Client: The target is the flagellar protein FliL from Pirellulales, possibly just one domain of it: MPDAEKLNAARWSSVVMALLTCALAGCYDTAALVKARQDSRDLATMEEVDLGSYRITLPHELGVATDRLIDFHVFGHVTRGDRQAIDDALRMRGAELRAKMLVEVRAMDPHTFEEAELGTLRKSIAEVINGTLGRQVVKHVGFFRFSFNTM

My starting binder is an antibody Fv: VH: EVQLVESGGGLVQPGGSLRLSCAASGFTISNYGMHWVRQAPGKGLEWVASIYPDTSYTSYADSVKGRFTISADTSKNTAYLQMNSLRAEDTAVYYCAREALIRVSPSTDEYRRTLAYWGQGTLVTVSS VL: DIQMTQSPSSLSASVGDRVTITCRASQSIYDLLAWYQQKPGKAPKLLIYSADYLLSGVPSRFSGSRSGTDFTLTISSLQPEDFATYYCQQNYSGRLTFGQGTKVEIK

Where is the site?

Consultant: Mostly on beta strands, around E48, F75, H77 and F143 to N149, with E117 in a loop. Numbering is sequential along each chain; binder residues carry VH or VL, and all others are the target's. The structures are models, so every effect on binding is a prediction.

Client: What happens in the first round, with VH S56N/E110R?

Consultant: The modelled interface deteriorates sharply. VH S56 grazes M46 and VH E110 rests on S147 in the parent, but the variant has no reliable pose. Arginine might be repelled by nearby R145, though either substitution could be responsible.

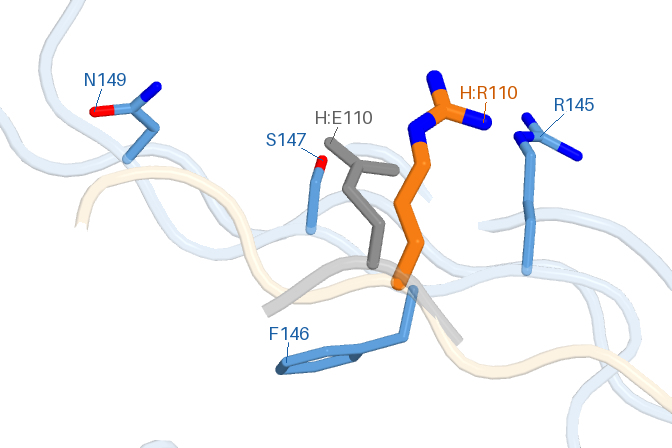
VH E110R near target R145, F146, S147 and N149, with the old side chain gray, the new orange and target residues blue. The close-ups each come from a single predicted structure, whose polar contacts are dashed; the description keeps to bonds found in a majority of the models.

Client: And VH T55H with VL Y92L?

Consultant: The modelled interface deteriorates. Histidine keeps the threonine's hydrogen bond to H77 but loses K139. Leucine still meets F144 but, lacking a hydroxyl, gives up the tyrosine's bond to D50. Hydrogen bonds from VH N31 to E117 and VH Y111 to F146 also go, so the cost may be spread out.

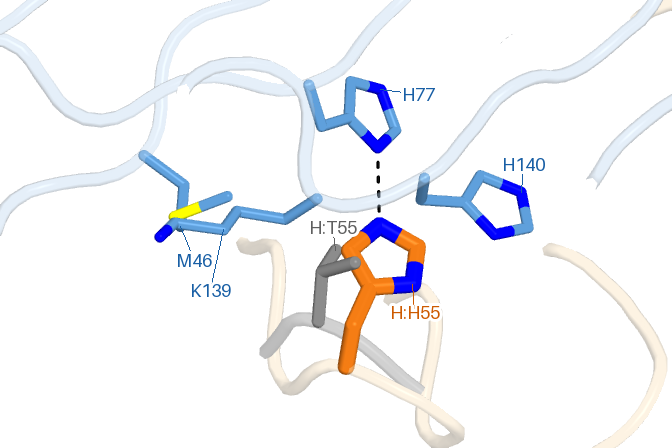
VH T55H beside target H77, K139 and H140.

Client: What about VH R103Y/Y111T?

Consultant: A large deterioration in the modelled interface. VH 103 is peripheral with either residue. VH Y111 lies against F146 and pairs with its backbone, whereas threonine only skims neighbouring residues, and the pose shifts. Losing that pairing probably matters.

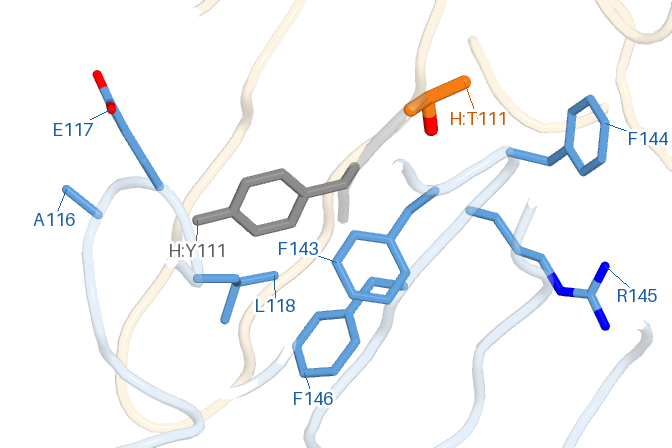
VH Y111T with target F143 to F146.

Client: Next, VH R112L with VL L32Q?

Consultant: The modelled interface deteriorates badly. The contacts don't explain it, since VH 112 still meets R145 and VL 32 still meets F144. A polar amide may be a poor substitute for leucine against a phenyl ring.

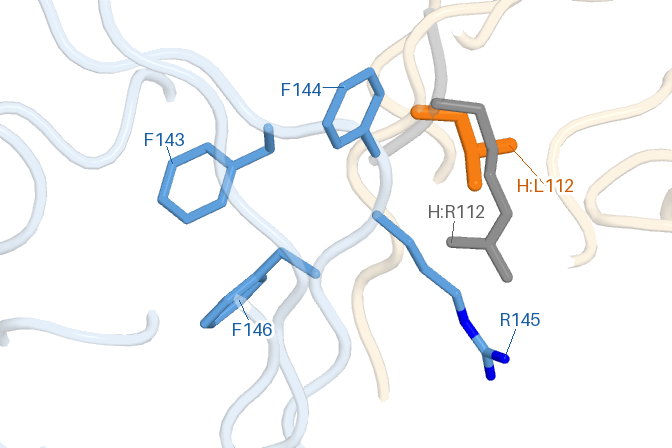
VH R112L beside target F144 and R145.

Client: How does VH Y111I/R113P fare?

Consultant: The modelled interface deteriorates greatly, and no dependable pose emerges. The parent's VH R113 forms a salt bridge with E48 and lies against F75 and F144. Proline has neither that charge nor that reach, and the VH Y111 ring against F146 is removed too.

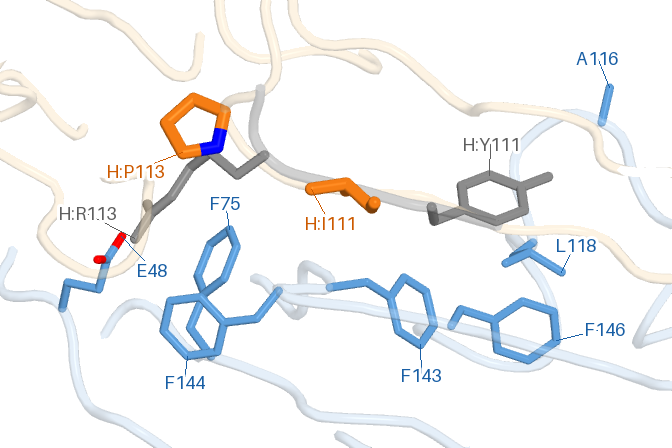
VH Y111I/R113P with target E48, F75, F144 and F146.

Client: And VL Y30F/G94R?

Consultant: Here the modelled interface deteriorates steeply, leaving the placement uncertain. In the parent, VL Y30 leans on H73 and the VL G94 backbone bonds to E48. Arginine may not fit where glycine does, but the missing tyrosine hydroxyl could also count.

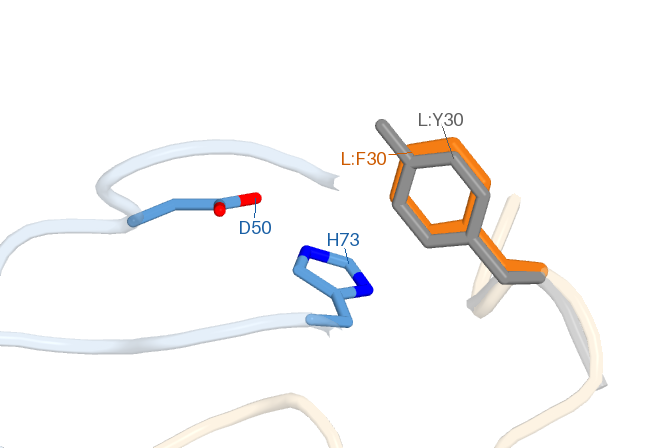
VL Y30F near target D50 and H73.

Client: What does VH D109Y/R113F do?

Consultant: It makes the modelled interface deteriorate. VH 109 goes from glancing contacts to packing and backbone pairing with F146. Phenylalanine at VH 113, however, loses the E48 salt bridge and the packing against F75 and F144, which may outweigh that gain.

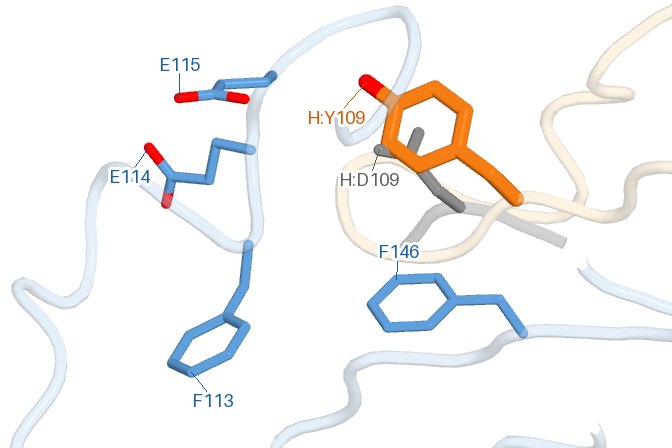
VH D109Y with target F113, E114, E115 and F146.

Client: Suppose we pair VH R112L with VL N91Q?

Consultant: The modelled interface is essentially unchanged, so the parent stays. Leucine keeps the R145 contact, and VL 91 still only brushes F144. R145 gains salt bridges with VH E110 and VL D31 and a hydrogen bond with VL Y53, perhaps because a competing positive charge is gone. This tolerance points to VL L32Q as the likelier problem in round four.

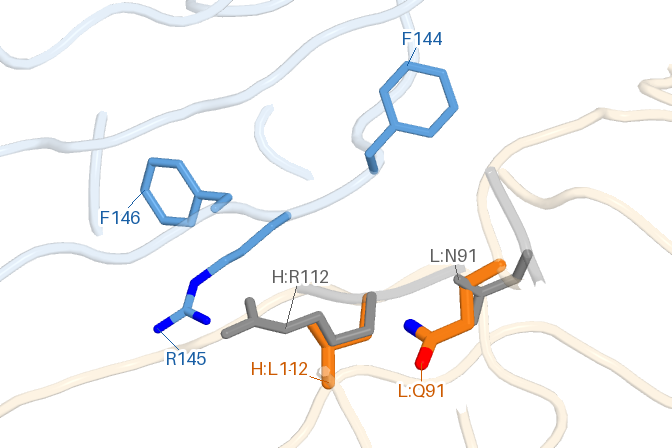
VH R112L and VL N91Q by target F144, R145 and F146.

Client: And VH L101Y with VL Y92D?

Consultant: The modelled interface deteriorates severely. VH 101 hardly reaches A116 before or after. Aspartate at VL 92 gives up the tyrosine's D50 bond and F144 packing, and puts a negative charge beside D50, so repulsion is a plausible cause.

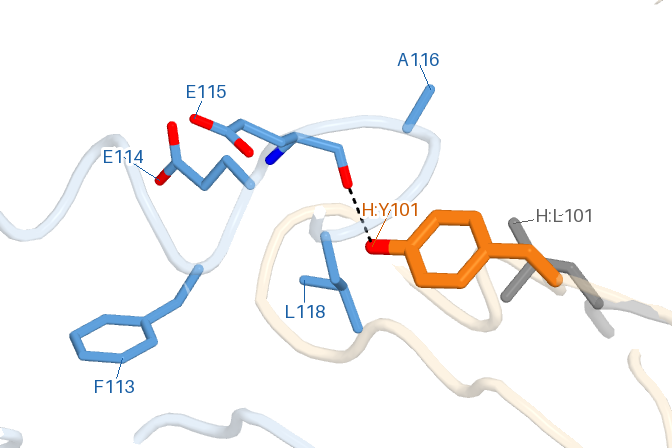
VH L101Y near target A116 and L118.

Client: What of VH Y111I with VL Y30S?

Consultant: The modelled interface deteriorates heavily. Isoleucine loses the F146 pairing, which passes to VH E110, and serine scarcely reaches H73, where tyrosine packed. VH R112 moves from R145 to F143, close to the like-charged R122, and VH R113 leaves F144. The loop appears to slip out of register.

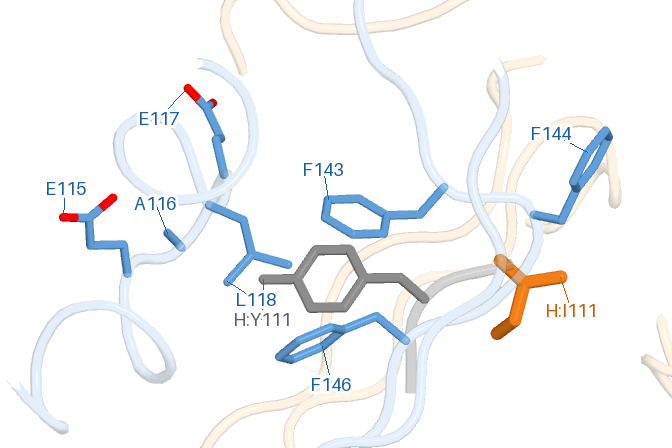
VH Y111I with target F143, F144 and F146.

Client: Then VH R113F with VL L32N?

Consultant: The deterioration of the modelled interface is large, with no trustworthy pose. Both original residues cover F144, and the arginine also pairs with E48. As in round four, an amide at VL 32 may suit that hydrophobic spot poorly.

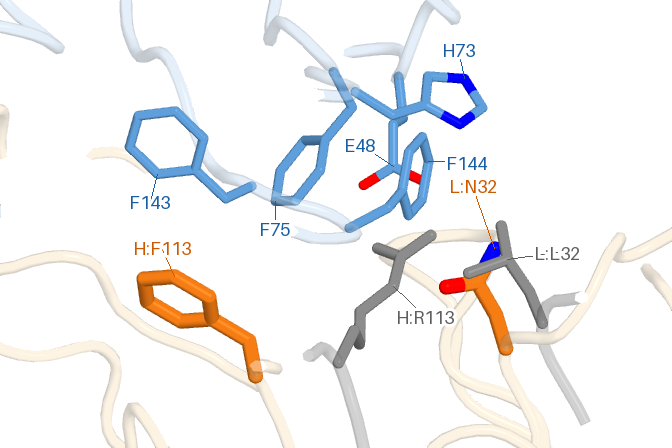
VH R113F and VL L32N around target E48, F75 and F144.

Client: How about VH Y52L/R112K?

Consultant: The modelled interface holds about level, and the parent is kept. Leucine only grazes H77, where tyrosine packed against it and F75, and lysine drifts off R145. Hydrogen bonds from VH Y32 to E117 and VH D54 to H140 vanish too. Why these losses cost so little is unclear.

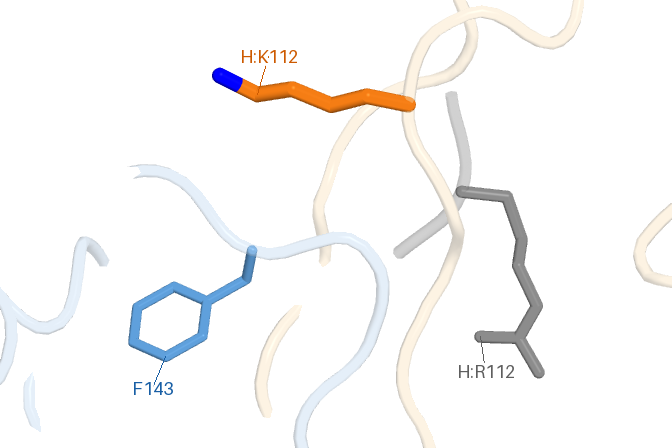
VH R112K near target F143, with the old binder laid onto the new pose.

Client: And VH E110D/R113Y?

Consultant: The modelled interface improves, and this becomes the parent. The shorter aspartate hydrogen-bonds to S147, which glutamate only rested on. Tyrosine gives up the E48 salt bridge but packs against F75, F143 and F144 and pairs with the F144 backbone, while VH T55 lets go of H77. Extended strand pairing may be the benefit. A ring alone seems insufficient, since both VH R113F variants fare worse, though each has a different accompanying substitution.

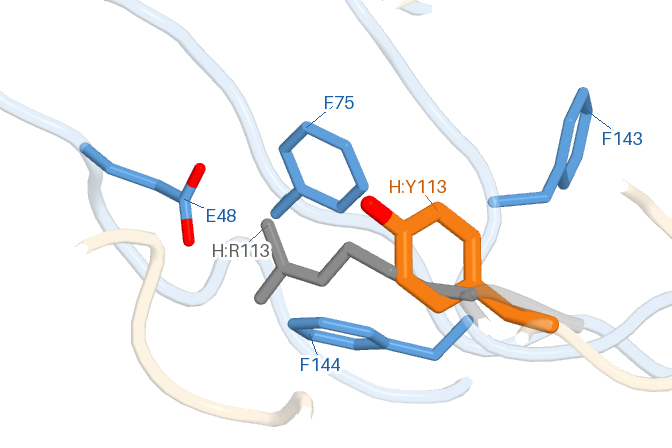
VH R113Y with target E48, F75, F143 and F144.

Client: From that parent, VH D109Y/Y111L?

Consultant: The modelled interface deteriorates drastically, and no pose is convincing. In this parent, VH D109 pairs with the F148 backbone and VH Y111 with that of F146. Changing both side chains may unseat the loop from the strand.

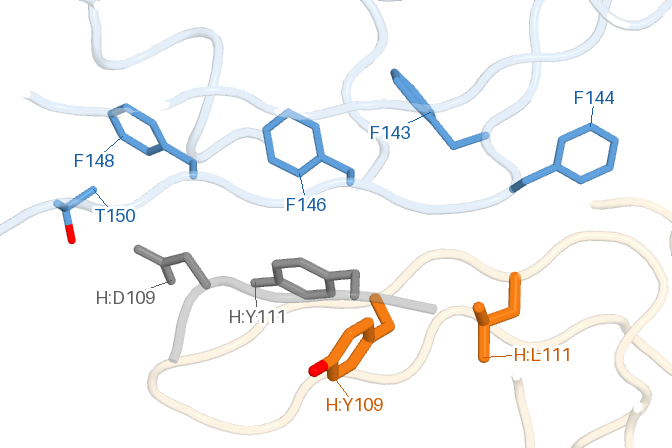
VH D109Y/Y111L near target F146 and F148, with the variant laid onto the earlier design's pose.

Client: What about VH T108S/D109N?

Consultant: With these the modelled interface improves, and both are carried forward. VH 108 has no lasting contact either way, and asparagine keeps the aspartate's packing and backbone pairing with F148. VH T55 regains its H77 bond, while VH Y52 leaves H140 and VH Y113 leaves F143. A neutral amide may sit better beside F148, but the contacts give no clear explanation.

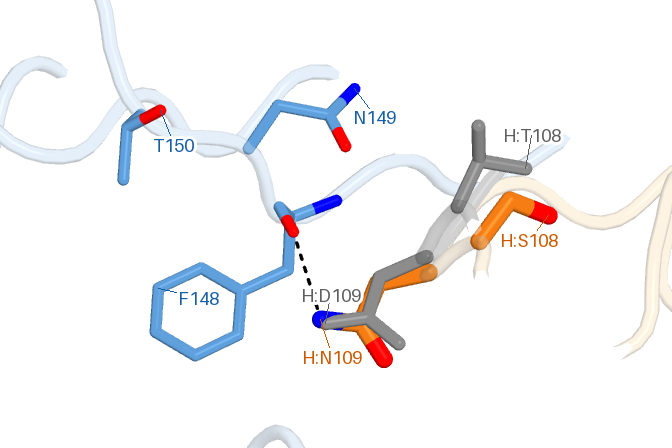
VH T108S/D109N beside target F148, N149 and T150.

Client: And VH T55G/T58K?

Consultant: The modelled interface improves, making this the parent. Glycine drops the threonine's contacts with H77, K139 and H140, and lysine adds only a light touch on M46. VH S56 now hydrogen-bonds to H77, and VH Y52 returns to H140 as VH D54 stops packing there. Glycine's flexibility may let the loop resettle, though neither substitution appears alone.

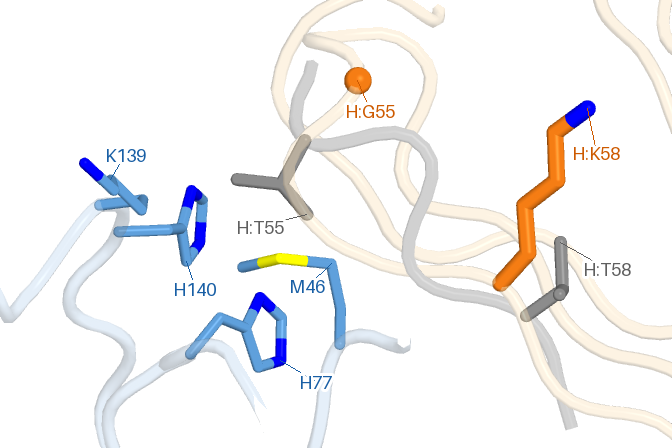
VH T55G/T58K with target M46, H77, K139 and H140.

Client: Which design is best overall?

Consultant: That one, carrying VH T55G/T58K/T108S/D109N/E110D/R113Y with VL unchanged. Its interface is confidently modelled, and predicted to be far better than the starting one: VH: EVQLVESGGGLVQPGGSLRLSCAASGFTISNYGMHWVRQAPGKGLEWVASIYPDGSYKSYADSVKGRFTISADTSKNTAYLQMNSLRAEDTAVYYCAREALIRVSPSSNDYRYTLAYWGQGTLVTVSS VL: DIQMTQSPSSLSASVGDRVTITCRASQSIYDLLAWYQQKPGKAPKLLIYSADYLLSGVPSRFSGSRSGTDFTLTISSLQPEDFATYYCQQNYSGRLTFGQGTKVEIK

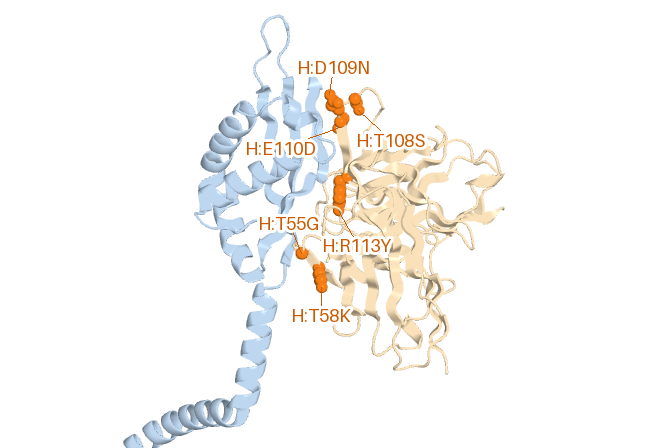
The final complex, target pale blue and binder pale orange, with side chains that differ from the start as orange spheres.

Client: So what does this target want from a binder?

Consultant: The predictions favor a CDR-H3 that pairs with the target strand: VH N109 with F148, VH Y111 with F146 and VH Y113 with F144, with a short aspartate at VH 110 beside S147. They favor covering F144 with hydrophobic VL L32 and with VL Y92, whose hydroxyl can bond to D50, while keeping VL Y30 against H73 and VL G94 by E48. In CDR-H2, glycine at VH 55 accompanies serine at VH 56 bonding to H77, and VH Y57 spans M46 to E48. VH 112 tolerates leucine or lysine in some combinations.

They disfavor non-aromatic residues at VH 111, amides at VL 32, an acid facing D50, and phenylalanine or proline at VH 113. All substitutions come in pairs, so these single-position preferences remain inferences.